A tryptophan on a helix is the landmark of this site on the HicB-like antitoxin domain, a bacterial protein from a toxin-antitoxin system. The site also takes in neighboring strands and loops, and the binder was a nanobody. All structures were modelled, and every verdict below comes from a calculated assessment of the interface, with no affinity measured.

Target sequence: MKYYLSLPWRLEIVPDPDEGGYAAYYPELPGCVTVGETMESAAVNAEDAKRAWLEAALEDGGPIAEP

Starting nanobody: QVQLQESGGGLVMTGGSLRLSCAVSGRTSSVKSMAWFRQAPGKEREFVSGMVFIIDRTYSADSVKDRFTISRDKTKNTVYLQMNSLKPEDTAVYYCAAVTRLTAGPISGPSEYDYWGQGTQVTVSS

Residues are numbered sequentially along each chain, without an antibody numbering scheme. Initially, the binder's CDR2 lay on the target's strands, while CDR3 reached from the target's P30 loop to the helix bearing W53.

The first mutant, D56N/G109L, was predicted to improve binding. Binder position 56 made no steady contact in either form. In CDR3, L109 packed against the target's A56 and D60, which glycine had not reached, and the binder's L102 and P106 gained contacts with target V35 and A56. Covering more of the helix plausibly helped, though neither substitution was tested alone. This became the parent sequence.

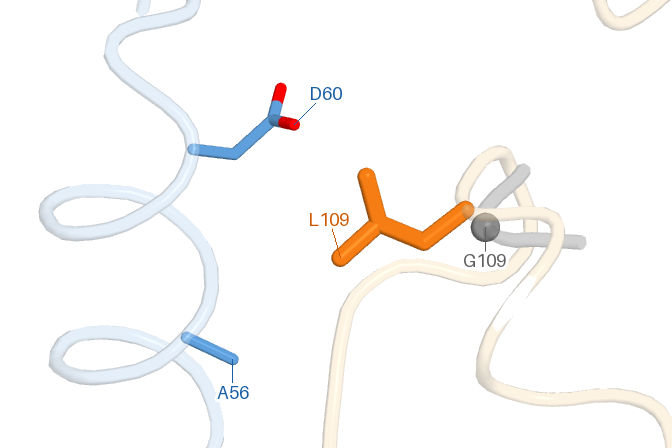
G109L beside target A56 and D60, with the old side chain gray, the new one orange and target residues blue. Here and below, any dashes link polar atoms that lie close in one sampled model; the description keeps to bonds found in a majority of the models.

I55L/L102M/T103H/G105S was strongly disfavored by the calculation. In the parent, I55 and L102 covered the target's strand residues Y25 and V33 to V35, and T103 hydrogen-bonded to the backbone of target G31. The mutant could not be placed reliably, leaving the cause unresolved.

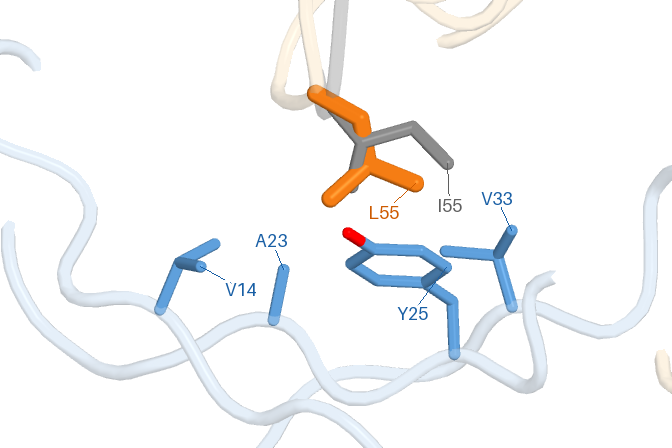
I55L with target V14, A23, Y25 and V33.

For I54Y/I55L, the predicted effect was large and negative. The binder's Y54 still lay on target D16 and A23, but L55 exchanged target V33 for V14, and CDR3 lost hydrogen bonds to target G31 and W53. A bulkier ring and a differently branched side chain may have unseated CDR2, disturbing CDR3 in turn.

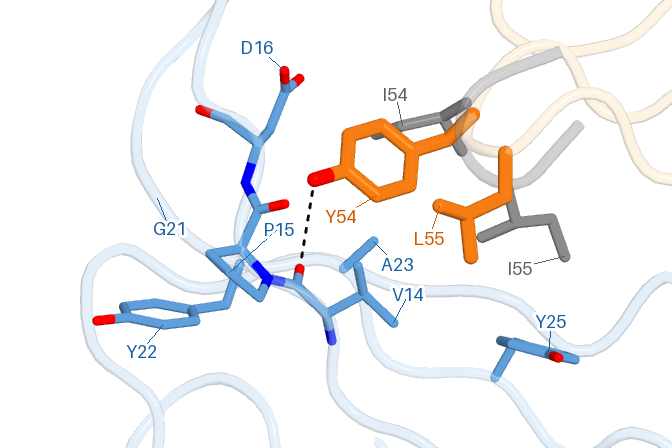
I54Y/I55L among target V14, D16, A23 and Y25.

I54V/P106S was expected to be a much weaker binder, and its position on the target was uncertain. Valine shortened the side chain that had covered target D16 and A23, while serine replaced a rigid, nonpolar ring resting on target W53, A56 and A57. Either could have cost hydrophobic packing.

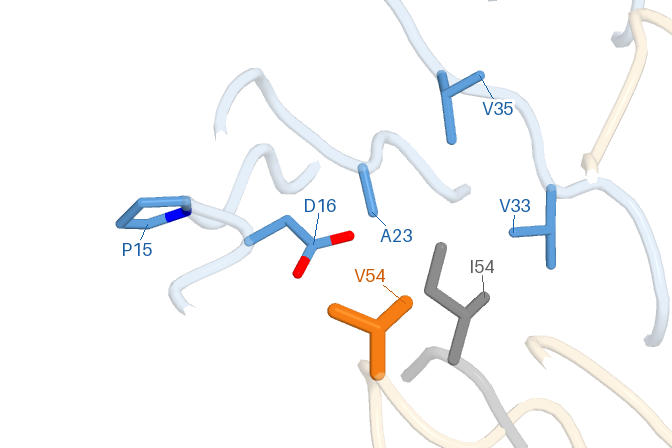
I54V near target D16, A23, V33 and V35.

Y59V/G105N was predicted to destabilize the complex severely. The binder's Y59 had packed against target P30, a typical pairing of aromatic ring and proline that valine may be too short to reproduce. G105 had only grazed the target. Without a dependable model, the two effects could not be separated.

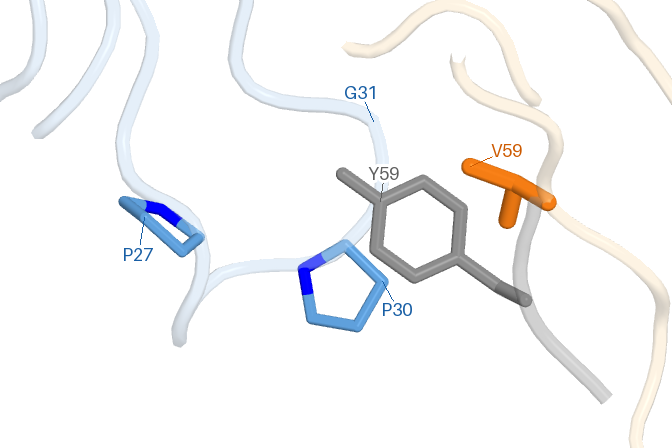
Y59V facing target P27, P30 and G31.

The calculation also weighed heavily against Y59R/L102F, which found no convincing binding mode. A flexible cation replaced the ring on target P30, and a broad aromatic replaced the leucine on target V33 to V35. Both may have been poor matches for those surfaces.

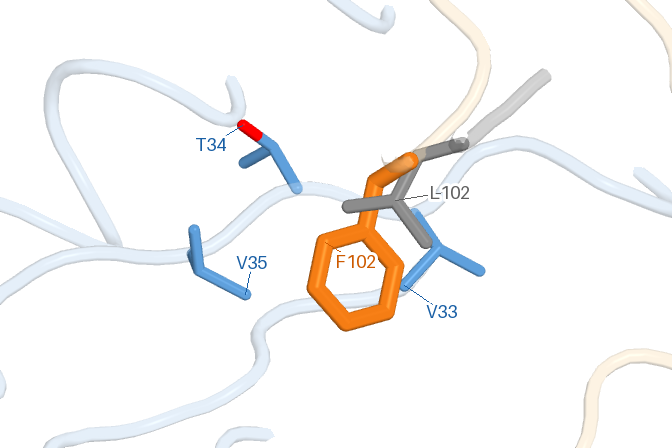
L102F beside target V33, T34 and V35.

V52L/P106R/I107L/L109I was predicted to impair binding greatly, and no reliable placement emerged. The parent's P106 and L109 had lain along the target helix, and I107 had held target P30 through packing and a backbone hydrogen bond. Arginine at 106 was the sharpest chemical change, although the three aliphatic swaps could also have mattered.

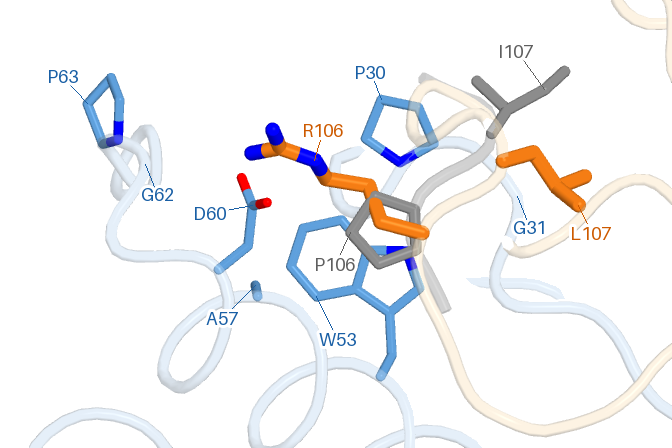
P106R/I107L laid onto the parent's pose, with target P30, W53, A57 and D60.

I54Q/G105A was expected to be a weaker binder. Glutamine hydrogen-bonded to target D16 but gave up isoleucine's packing on D16 and A23. A105 brushed the target, and the binder's A104 gained target A49 as several other CDR3 contacts disappeared. An exposed hydrogen bond, competing with water, may have been poor compensation for nonpolar contact.

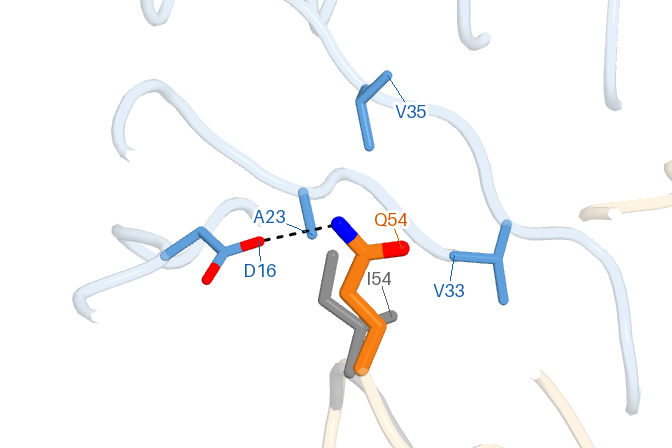
I54Q with target D16, A23, V33 and V35.

With G105A/E112V, the predicted effect was essentially neutral, and the parent sequence was kept. Binder position 112 made no steady contact before or after. A104 again reached target A49 and R57 hydrogen-bonded to target Y25, while T103 lost its bond to target G31. Alanine thus seemed tolerable at 105, pointing to I54Q as the previous mutant's liability.

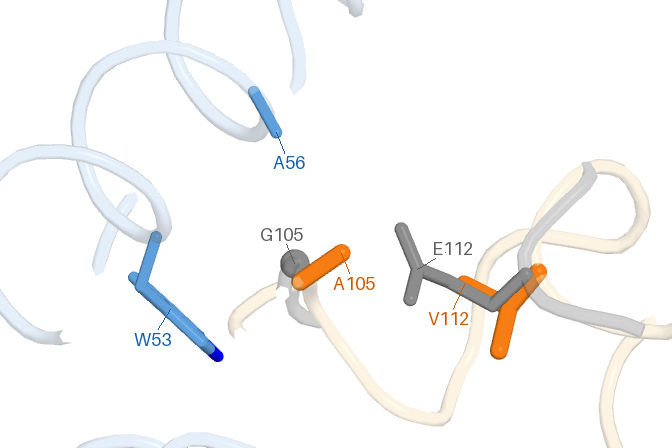
G105A/E112V with target W53 and A56.

R57K/L102K/G105F/L109W had a strongly negative predicted effect. The binder's K57 stayed on target Y25, and W109 covered target A56, A57 and D60. K102, however, left the V33 strand for a salt bridge with target E19, F105 made only glancing contact, and CDR3 lost hydrogen bonds to target G31 and W53. The new charge pair apparently could not offset these losses.

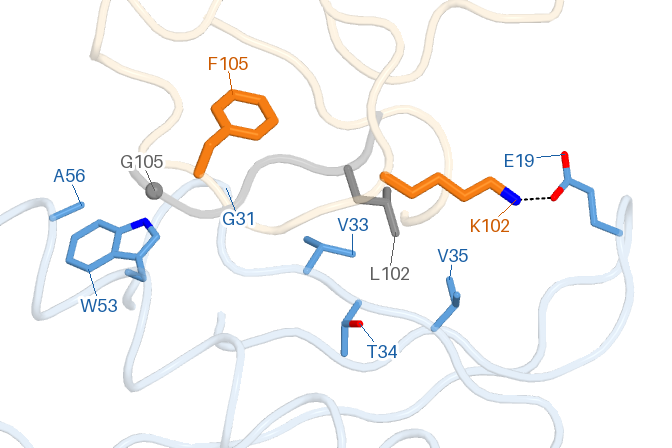
L102K/G105F with target E19, V33, T34, V35 and W53.

R57I/G105Q left predicted binding about unchanged and was not kept. Isoleucine packed on target Y25 as arginine had, suggesting that this contact needed no positive charge. Q105 only skimmed the target, and the binder's A104 gained packing on target A49 while losing its backbone bond to W53.

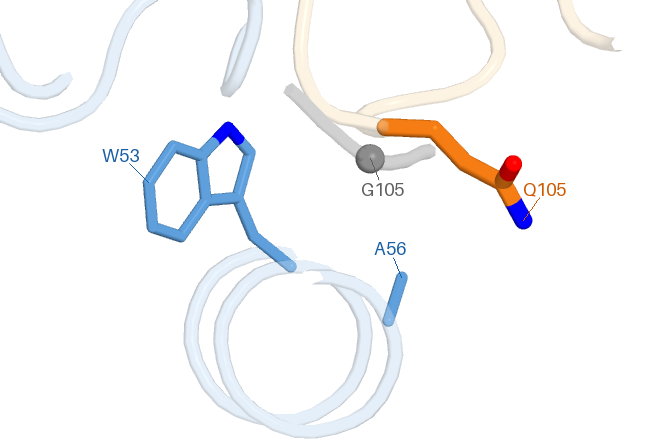
G105Q near target W53 and A56.

S33T/P110L was favored by the calculation and became the parent sequence. Neither binder position, in CDR1 and CDR3 respectively, held a steady target contact before or after, and L102 lost its contact with target V35. The contacts did not explain the gain; an effect on loop shape is possible.

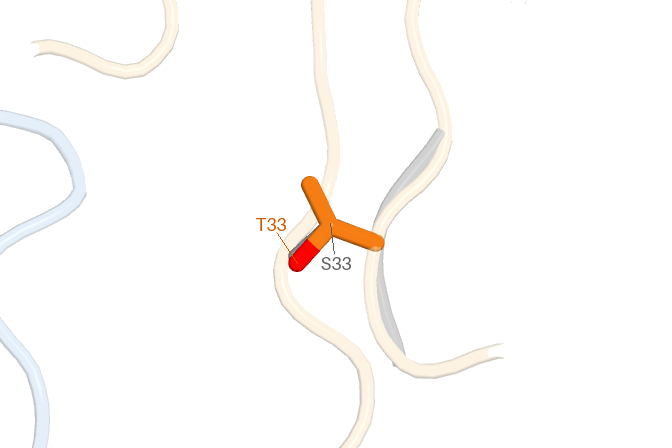
S33T, with no target residue close enough to be drawn.

R57E/G105A/L110P/E112P was predicted to bind about as well as this new parent, which was retained. Even glutamate packed on target Y25, and binder positions 110 and 112 still made no steady contact. Gains on the target helix at A49 and A56 may have balanced losses at target E19, G31 and V33.

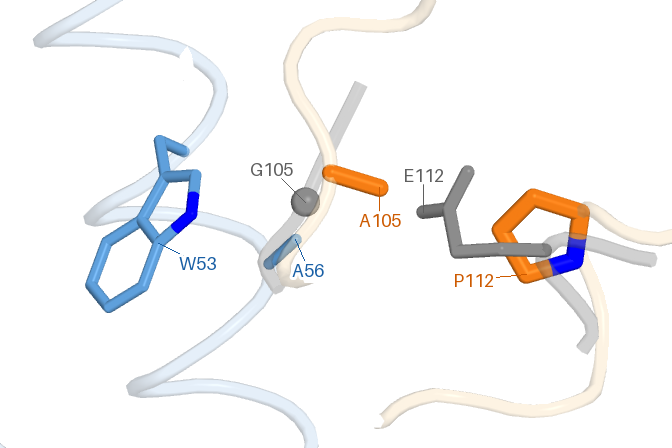
G105A/E112P with target W53 and A56.

I55V/L102K/A104D/G105D was predicted to impair binding severely and gave no trustworthy complex. It shortened the binder's contact with target Y25 and V33 and put three charges beside largely nonpolar surface, including target V33, A49 and W53. Stripping water from those charges would probably be costly.

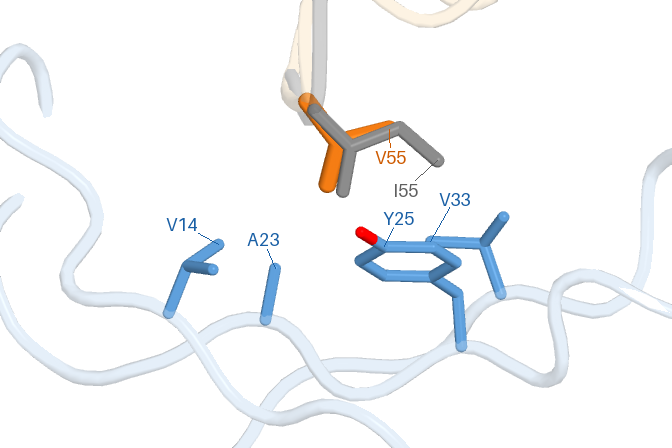
I55V laid onto the parent's pose, with target V14, A23, Y25 and V33.

I55K/R57F/L102M/G105V was expected to be a far weaker binder. The nanobody shifted, with K55 moving to target V14 and D16, F57 covering Y25 and V33, M102 sliding toward V35 to E37, and V105 grazing V33 and T34. Salt bridges to target D18 and E19 vanished. The new contacts seemed to reflect displacement more than better fit.

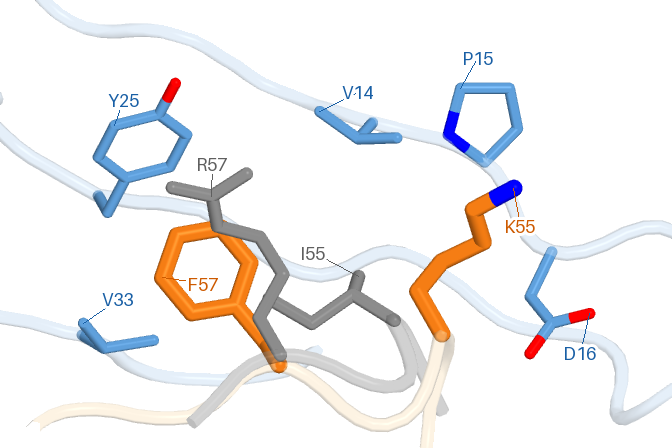
I55K/R57F with target V14, D16, Y25 and V33, the old binder laid onto the new pose.

V52I/T103A/G105A/E112V was predicted to stabilize the complex and was carried forward. Where the binder's V52 had just grazed target V33, isoleucine packed on both G31 and V33. A103 gave up threonine's hydrogen bond to target G31, A105 touched the target lightly, V112 made no steady contact, and A104 gained target A49. Since G105A/E112V had been neutral in an earlier parent, V52I or T103A probably contributed, perhaps through isoleucine's extra carbon filling a gap.

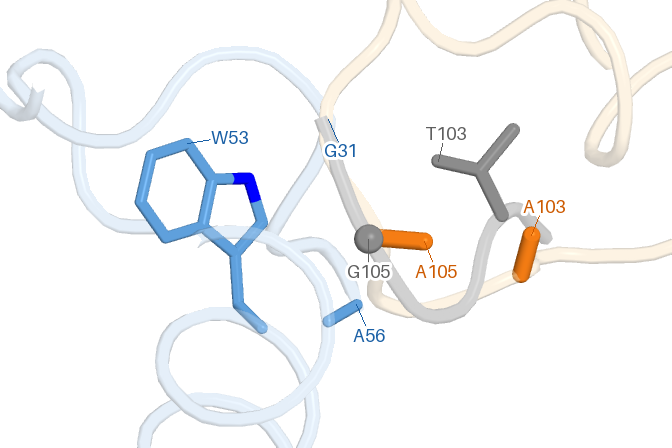
G105A/T103A with target G31, W53 and A56.

This mutant was the best overall. It carried S33T/V52I/D56N/T103A/G105A/G109L/P110L/E112V, had a confidently modelled interface, and was expected to be a much stronger binder than the starting nanobody.

Final sequence: QVQLQESGGGLVMTGGSLRLSCAVSGRTSSVKTMAWFRQAPGKEREFVSGMIFIINRTYSADSVKDRFTISRDKTKNTVYLQMNSLKPEDTAVYYCAAVTRLAAAPISLLSVYDYWGQGTQVTVSS

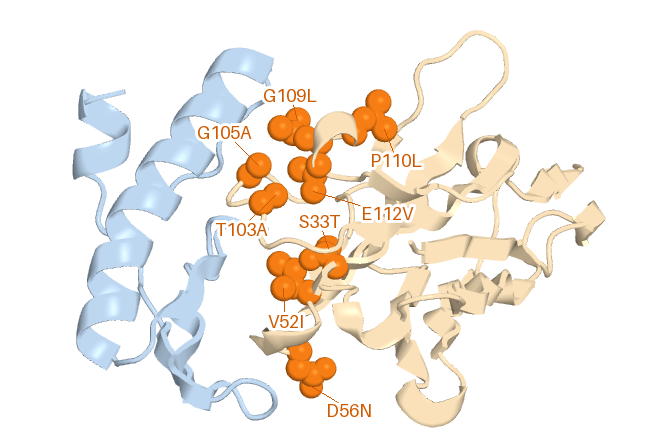
The final complex, with the target pale blue, the binder pale orange and side chains differing from the start as orange spheres.

The predictions favored closely fitted nonpolar side chains across this site. On the target's strands, that meant binder isoleucines at 52, 54 and 55 over A23, Y25 and V33, and leucine at 102 over V33 and T34. Target P30 was held by the aromatic Y59 and by I107, which added a backbone hydrogen bond. Along the helix, the binder's small A104 met A49 and bonded to the backbone of W53, P106 lay on W53 and A57, and L109 reached D60.

Binder position 57 tolerated varied chemistry, 105 accepted alanine or glutamine, and the hydrogen bond from T103 was dispensable. Every mutant that altered 54, 55, 59, 102 or 106 was disfavored, though always with other substitutions present. The calculations argued for preserving the shapes at those positions, and against trading their packing for a hydrogen bond or salt bridge to the target's nearby acidic residues.